An arginine on a surface loop stood out at the binding site of this target, a MOSC domain-containing protein from an Acidimicrobiia bacterium, because both chains of the starting antibody Fv converged on it. Structures and binding effects alike were computed, and none was measured.

Target sequence: MAHVTGIHISEDTWPGRPHSVEEVEAIAGQGLVGDRKFGARRQISIVSTEELDEAAAKLGDAIPMGSTRRQITISEGRFTREPGSAIRLGDVVVEVAGDCSPCDEMEESVGPGARAALVQLGGVVGAIVEGGVIRVGDPVEFE

Starting Fv: VH: EVQLVESGGGLVKPGGSLKLSCTASGFTFSKSWMSWVRQTPEKRLEWVAFIGQDNDLVYYPDTVKGRFTISRDNAENTLYLQMSSLKSEDTAIYYCARSTPSSLDYWGLGTTLTVSS VL: DIQMTQSPSSLSASLGGRVTITCKASQDIRDVLAWYQHKPGKGPRLLIHYVYYLLPGIPSRFSGSGSGRDYSFSISNLEPEDVATYYCLQILEDDSFGAGTKLELK

Folding the sequences together gives this model.
């Protein structure tokens, strides 16, 4: 069963570095309180350890939690990436926009080769449609 | 079925003002993001305003910032575009559209604004 | 601002044929790209979002591809109802459209 294993928040865009928190308030239509993506159209990113383990194998090196700059890490699962699908994080519901494609800022954060290694393995982005508080340990459901 | 119906277009002189409306049905309006997009006489599509679930989250391109105001009344399922200081280049068909994180998925039929002496 | 360069501006093709339209972005738009069909007197119709994904009810003869800055849209087995203007849209930031491609039948 999938569950939230990490939450990483940054008030600043790159080169500001995310910091770990145990919980975060999610506001429907707006995003995660205190995070740089608050008010953006794609407000929340979710990555899974299962996909990251595959990316790390391709990279030949570890990918530390939070280094990809995705806000929510979940313990397992592979994303469908189709727009409009939903992911439940405890009481919070996220509508998936699509793949969270790797970018140069993410590669600079993780290390050389990460952009190629994270193709289709770097999680999804979306928007919050039902708000609440997301906590490390919360159950995760793909709806 | 999702329906969006624009109204309020017309002929206005340069420097004038006009308010467009868009009534929505077939979906939960108060939970959806909305946009206004216009089609110029040259058939170009241009985004002109975005609004989140309430009136506190709005965005505009520089071309209309300060002259156009998007707003919504969730109790009436209605989206608005207040336009002022109108210019001839504002002549267009104006569409309201429902915004998602990845697209503008439903559009109305449009209402025409003509700005002419 | 992200500029979308759409080519060609117009196309003429035979029934049953295949056409391809391209959009090039001025910067990486991370696959946040949609394709629209627009006919006079109607609102634009979303065909494809996030590069590849057809909306419900859109025939599989429509397809999209691409990544980064370079995206393509194709119609195979062209039918009379496909006569329209087609637009790409990027929504990574400050929504911007390609200039459009008018498709006509020979």
């Amino acid at each position: 069963m999938a569950h939230v294993t990490g939450i990483h928040i940054s008030e600043d865009t790159w080169p500001g570095r995310p910091h770990s928190v145990e919980e975060v308030e999610a506001i429907a239509g707006q995003g995660l309180v205190g995070d740089r993506k608050f008010g953006a159209r794609r407000q929340i990113s979710i990555v899974s350890t299962e996909e990251l383990d595959e990316a790390a194998a391709k990279l030949g090196d570890a990918i530390p939690m939070g280094s990809t700059r995705r806000q929510i890490t979940i313990s397992e699962g592979r994303f469908t990436r189709e727009p409009g699908s939903a992911i439940r994080l405890g009481d919070v519901v996220v509508e998936v926009a699509g793949d969270c494609s790797p970018c140069d800022e993410m590669e600079e954060s993780v290390g050389p080769g990460a952009r190629a290694a994270l193709v289709q393995l770097g999680g999804v982005v979306g928007a919050i449609v039902e708000g609440g508080v997301i906590r490390v340990g919360d159950p995760v459901e793909f709806e | 079925e999702v329906q969006l119906v624009e109204s309020g277009g017309g002929l206005v002189k340069p420097g004038g003002s006009l308010k467009l409306s868009c009534t929505a049905s077939g979906f939960t309006f108060s939970k959806s993001w909305m946009s206004w997009v216009r089609q110029t006489p040259e058939k170009r599509l241009e985004w002109v305003a975005f609004i989140g679930q309430d009136n506190d989250l709005v965005y505009y391109p520089d071309t209309v910032k300060g002259r156009f105001t998007i707003s919504r009344d969730n109790a009436e399922n209605t989206l608005y575009l207040q336009m002022s200081s109108l210019k001839s280049e504002d002549t267009a068909i104006y569409y309201c559209a429902r915004s998602t994180p990845s697209s503008l998925d439903y559009w109305g039929l449009g209402t025409t604004l003509t700005v002419s002496s | 601002d992200i500029q979308m360069t759409q080519s060609p501006s117009s196309l003429s093709a035979s029934l049953g044929g295949r056409v391809t339209i391209t959009c090039k972005a001025s910067q990486d738009i991370r696959d946040v790209l949609a394709w629209y069909q627009h006919k006079p007197g109607k609102g634009p119709r979303l065909l494809i979002h996030y590069v590849y994904y057809l909306l419900p009810g859109i025939p599989s003869r429509f397809s999209g591809s691409g990544s980064g800055r370079d995206y393509s849209f194709s119609i195979s087995n062209l039918e009379p109802e496909d006569v329209a203007t087609y637009y790409c849209l990027q929504i990574l930031e400050d929504d911007s459209f390609g200039a459009g491609t008018k498709l006509e039948l020979k």

Residues are numbered sequentially along each chain. Those marked HC or LC belong to the antibody's heavy or light chain, and all others to the target. The arginine, Arg41, lay against HC Trp33, HC Phe50 and LC Ile91 and formed a salt bridge with LC Asp95. Each round was compared with the template, the best design up to that point.

Round 1 introduced HC G52L in CDR-H2, and predicted affinity was lower. The glycine had made no lasting contact, whereas the leucine reached Gly39, and HC Leu57 now met Gln30. Across the interface, LC Arg30 lost its hydrogen bond to the Ser101 side chain. These small shifts did not clearly explain the decline, and the starting design remained the template.

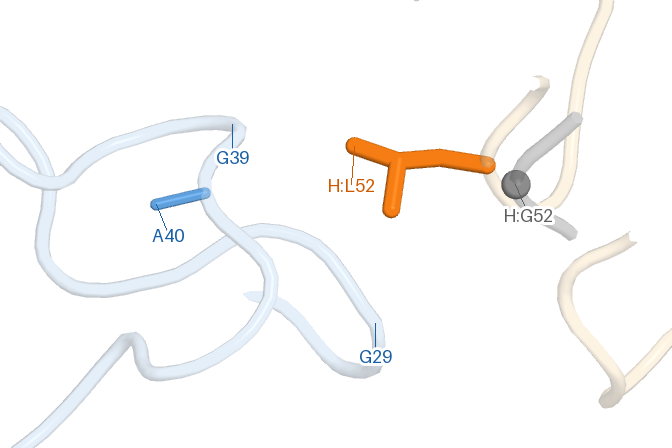
HC G52L near Gly29, Gly39 and Ala40, with the old side chain in gray, the new one in orange and target residues in blue. In every panel, a dashed line is a polar contact in that particular model; the discussion ignores those that don't recur across predictions.

In round 2, HC W33Y and HC S102P gave a much lower predicted affinity. The tryptophan in CDR-H1 had spanned Gly29, Arg41, Gln43 and Ala127, and the serine in CDR-H3 had rested against Ala97. The variant could not be placed reliably on the target. Proline may have constrained CDR-H3 unfavorably, but the two effects were inseparable, and neither replacement was kept.

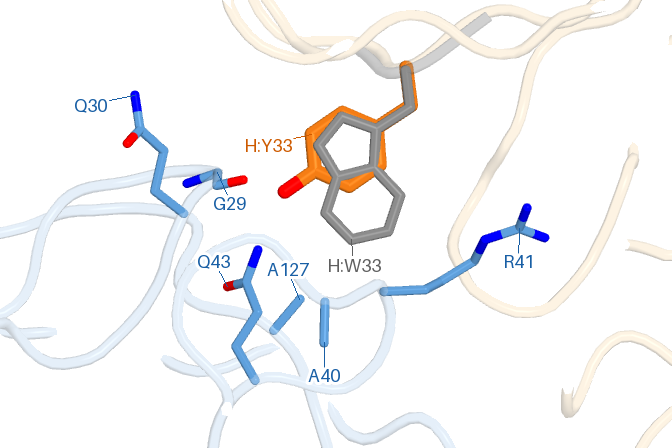
HC W33Y beside Gly29, Arg41, Gln43 and Ala127, with the variant overlaid on the earlier design's pose.

Round 3 paired HC T100L with HC S102T, and predicted affinity fell far below the template's. HC Thr100 had only grazed Arg41 and Glu95, while HC Ser102 had touched Ala97. No dependable binding mode emerged. Both replacements added bulk around HC Pro101, which sat against the target's strands, so crowding was a possible cause.

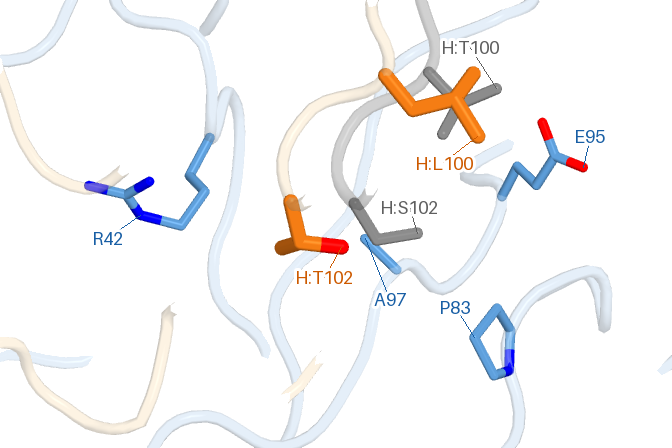
HC T100L and HC S102T with Arg42, Pro83, Glu95 and Ala97.

For HC S102T with LC R30S, in round 4, predicted affinity was also much lower, and the pose was again uncertain. The CDR-L1 arginine had hydrogen-bonded to Ser101 and lain against Cys103, albeit near the like charge of Arg70. Serine would remove that repulsion but probably lose the reach. Every variant at HC 102 had fared badly, though always alongside another replacement.

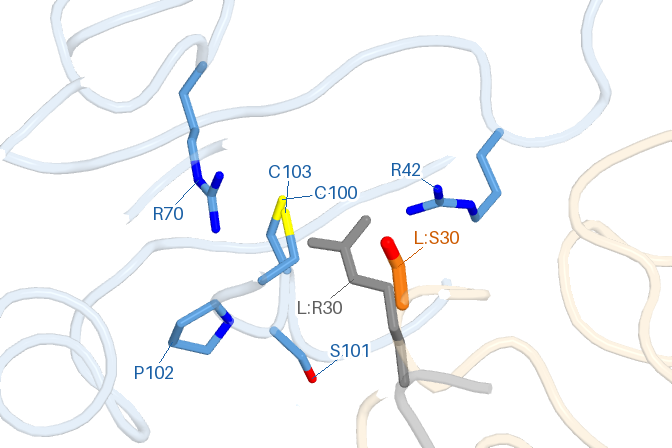
LC R30S near Arg70, Ser101 and Cys103.

Round 5 combined HC W33F and HC Q53L, which yielded a higher predicted affinity. Phenylalanine kept the tryptophan's contacts with Gly29 and Ala127 while withdrawing from Arg41 and Gln43. In CDR-H2, leucine extended the glutamine's contact with Gly29 to Ala28. Nonpolar side chains plausibly suited this patch, where glycine and alanine leave a close approach to the backbone. The pair entered the template.

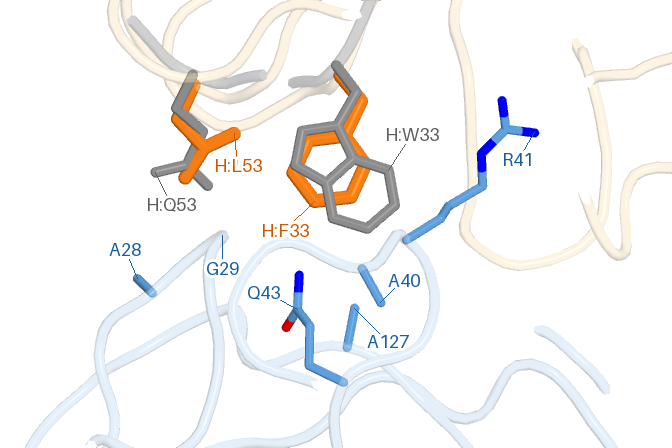
HC W33F and HC Q53L with Ala28, Gly29, Arg41, Gln43 and Ala127.

With HC F33Y and LC R30L in round 6, predicted affinity was lower. Tyrosine still met Gly29, exchanged Ala127 for Arg41 and gained a hydrogen bond to Gln43. Leucine touched Ser101 but lacked the arginine's hydrogen bonding and its contact with Cys103. Either that loss or the cost of burying a hydroxyl could have outweighed the new bond, and both replacements were dropped.

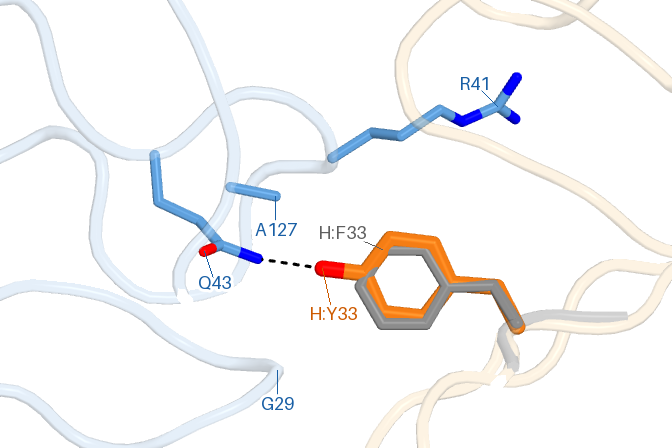
HC F33Y among Gly29, Arg41, Gln43 and Ala127.

Round 7 brought HC L53I and HC L57F, and predicted affinity rose. Isoleucine retained Gly29 but released Ala28. Where HC Leu57 had reached only Gly39, phenylalanine also covered Gln30 and Phe38, and HC Asp54 acquired a hydrogen bond to Gln30. The broad ring appeared to suit this loop surface, although its contribution was not isolated. Both replacements were carried forward.

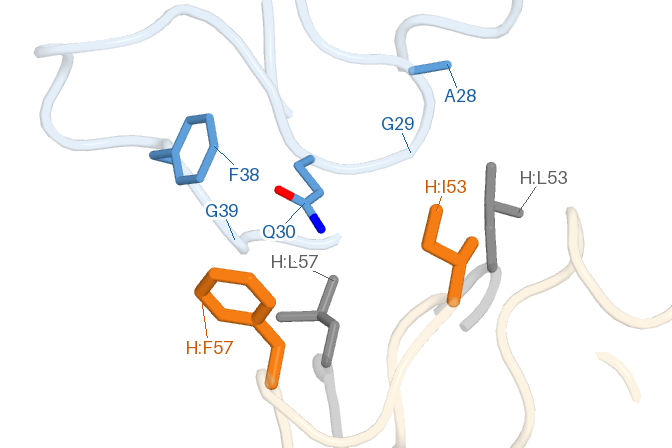
HC L53I and HC L57F with Ala28, Gly29, Gln30, Phe38 and Gly39.

HC F33W and HC I53T, tested in round 8, lowered predicted affinity sharply. Tryptophan added Gln43 and Ala127 to the ring's contacts with Gly29 and Arg41, but threonine no longer held Gly29. The bond from HC Asp54 to Gln30 disappeared, as did the contact of HC Pro101 with Ala127. HC Ser102 newly met Pro83 and LC Val32 met Arg42, which suggested that the Fv had shifted to a poorer fit.

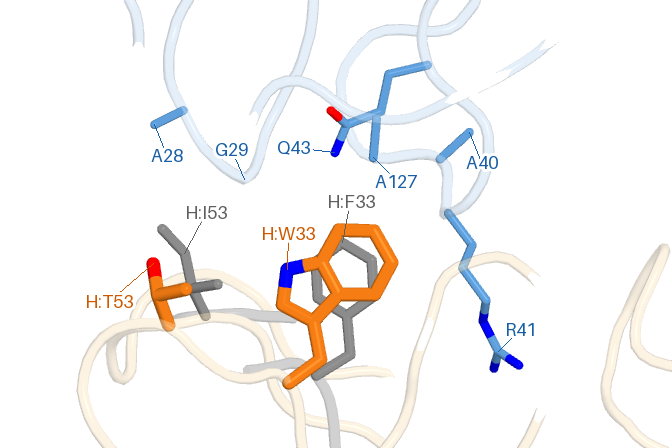
HC F33W and HC I53T with Ala28, Gly29, Arg41, Gln43 and Ala127.

Round 9 made HC F33D and HC P101Y, for which predicted affinity was far lower. The phenylalanine had lain against Gly29 and Arg41. The proline had fitted against Glu95, Ala97 and Ala127 while its backbone hydrogen-bonded to Arg42. No trustworthy complex was obtained. A charge in place of the ring, or a large side chain in the proline's space, could each have disrupted the center of the interface.

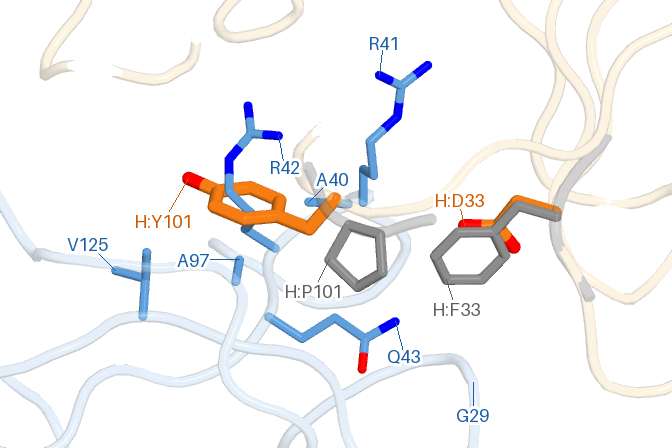
HC F33D and HC P101Y near Gly29, Arg41, Arg42 and Ala97, with the variant overlaid on the earlier design's pose.

Round 10 returned to HC G52L, and predicted affinity was higher. As in round 1, leucine supplied a contact with Gly39 that glycine lacked. The background now differed at HC 33, 53 and 57, so the new neighbors may have accommodated the leucine better. The replacement joined the template, having shown that the same contact could accompany opposite outcomes.

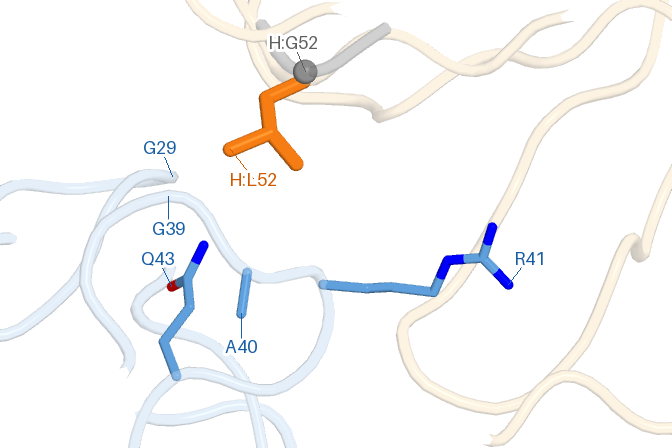
HC G52L with Gly29, Gly39, Ala40 and Arg41.

In round 11, HC F33W alone produced a much lower predicted affinity. Tryptophan retained Gly29, Arg41 and Ala127, added Gln43 and hydrogen-bonded to the Gly29 backbone. However, HC Pro101 parted from Glu95 and Ala127, and HC Ser102 from Ala97. The larger ring seemed to gain its own contacts by displacing CDR-H3. This isolated comparison favored phenylalanine, which was retained.

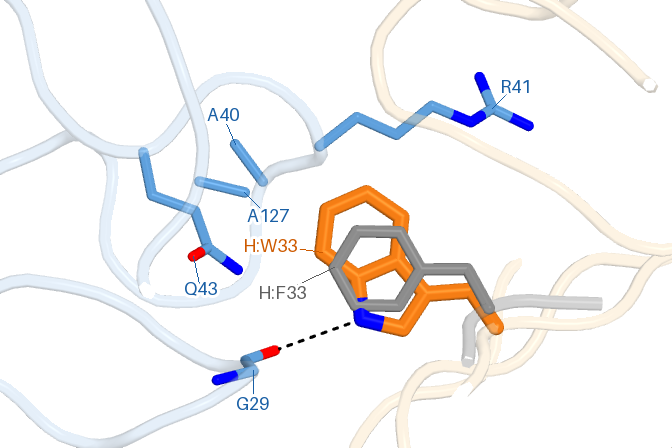
HC F33W among Gly29, Arg41, Gln43 and Ala127.

Round 12, with HC S99A and LC L92Y, left predicted affinity essentially unchanged. Alanine, like serine, only brushed Arg41. In CDR-L3, tyrosine preserved the leucine's backbone hydrogen bond to Arg42, an interaction that needs no particular side chain. New hydrogen bonds from the backbones of HC Thr100 and HC Ser103 to Arg41, and from HC Ser102 to the Ala97 backbone, brought no evident benefit, so the template stood.

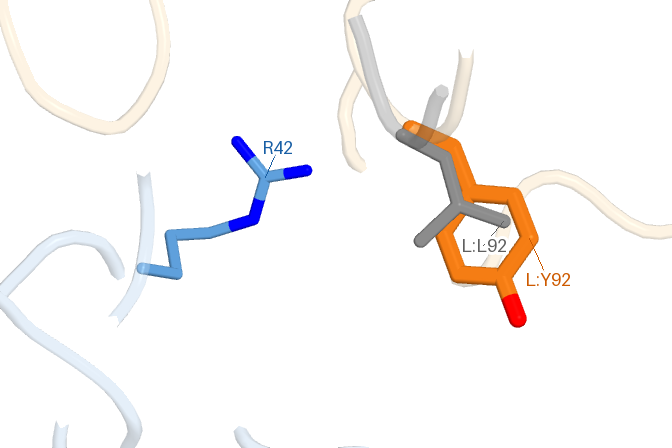
LC L92Y beside Arg42.

Round 13 joined HC F50Q to LC Y53R, and the predicted affinity was lower. Glutamine stayed against Arg41 and added a hydrogen bond to it. The CDR-L2 arginine kept the tyrosine's contacts with Glu82 and Pro83, adding a salt bridge to Glu82 and a hydrogen bond to the Thr80 backbone. LC Ile91, however, lost its side-chain contact with Arg41. The polar bonds, which must compete with water, may not have repaid the loss of two aromatic faces.

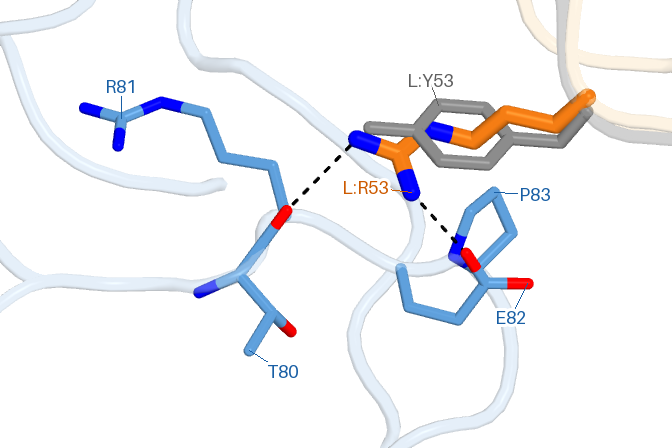
LC Y53R with Thr80, Glu82 and Pro83.

HC F57Y made little difference to predicted affinity in round 14. Tyrosine maintained the contacts with Phe38 and Gly39, while the contact with Gln30 passed to HC Ile53. The ring appeared to matter more than the hydroxyl, and phenylalanine stayed in the template.

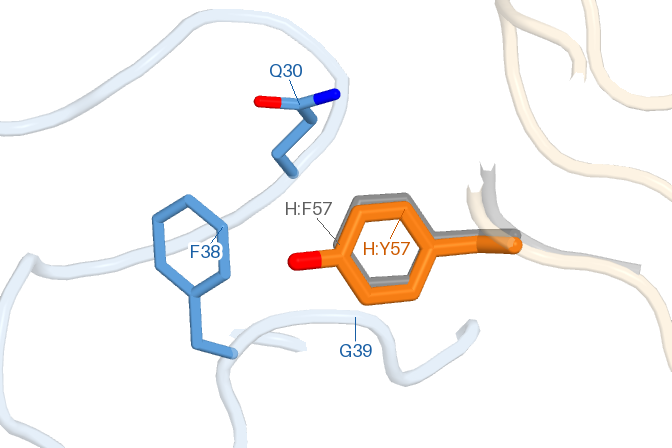
HC F57Y with Gln30, Phe38 and Gly39.

After HC I53L and LC E93D in round 15, predicted affinity was comparable to the template's. Leucine touched Gly29 as isoleucine had, and neither acidic residue at LC 93 engaged the target persistently. Neither replacement was adopted. The apparent equivalence of leucine and isoleucine hinted that HC Phe57 had driven the gain in round 7.

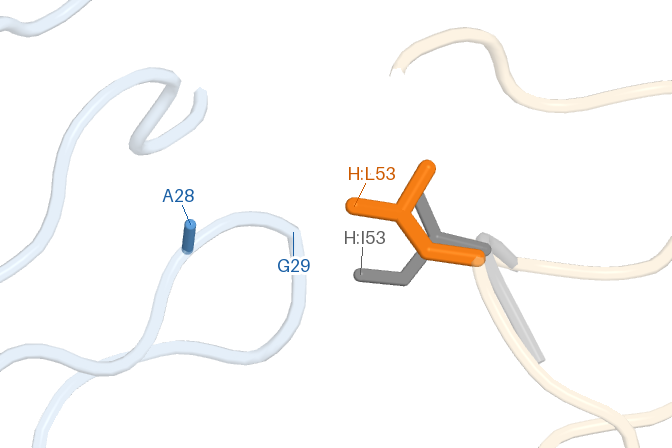
HC I53L beside Ala28 and Gly29.

The best design overall was the template from round 10, carrying HC W33F, G52L, Q53I and L57F with an unaltered light chain. Its interface was modelled with confidence, and its predicted affinity was much higher than that of the starting Fv.

Final Fv: VH: EVQLVESGGGLVKPGGSLKLSCTASGFTFSKSFMSWVRQTPEKRLEWVAFILIDNDFVYYPDTVKGRFTISRDNAENTLYLQMSSLKSEDTAIYYCARSTPSSLDYWGLGTTLTVSS VL: DIQMTQSPSSLSASLGGRVTITCKASQDIRDVLAWYQHKPGKGPRLLIHYVYYLLPGIPSRFSGSGSGRDYSFSISNLEPEDVATYYCLQILEDDSFGAGTKLELK

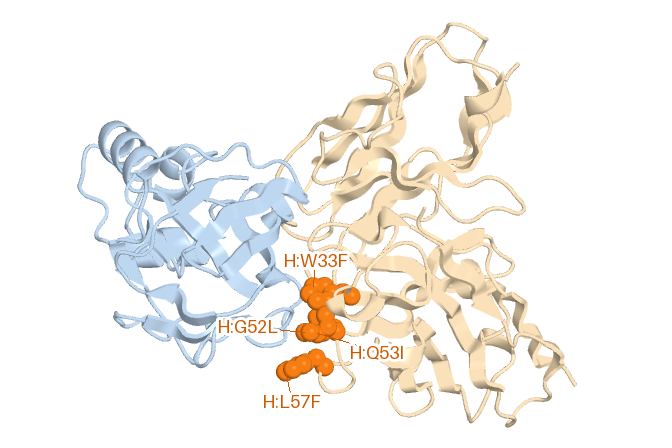
The final complex, with the target in pale blue, the binder in pale orange and side chains that differ from the start as orange spheres.

For this target, the predictions favored nonpolar coverage of the loops bearing Gly29 and Gly39. That meant phenylalanine at HC 33, isoleucine or leucine at HC 53, phenylalanine or tyrosine at HC 57 and, only with these neighbors in place, leucine at HC 52. The best design also kept HC Phe50, LC Ile91 and LC Asp95 around Arg41, with backbone hydrogen bonds to Arg42. Compact HC Pro101 and HC Ser102 lay against Ala97, LC Tyr50 and LC Tyr53 covered Pro83, long and polar LC Arg30 reached Ser101, and LC Asp28 paired with Arg115.

The clearest feature to avoid was tryptophan at HC 33 in the remodelled interface. Evidence from paired replacements also argued against enlarging HC 100 to 102, removing LC Arg30, placing threonine at HC 53 or exchanging aromatic rings for polar side chains. Additional hydrogen bonds did not by themselves raise predicted affinity.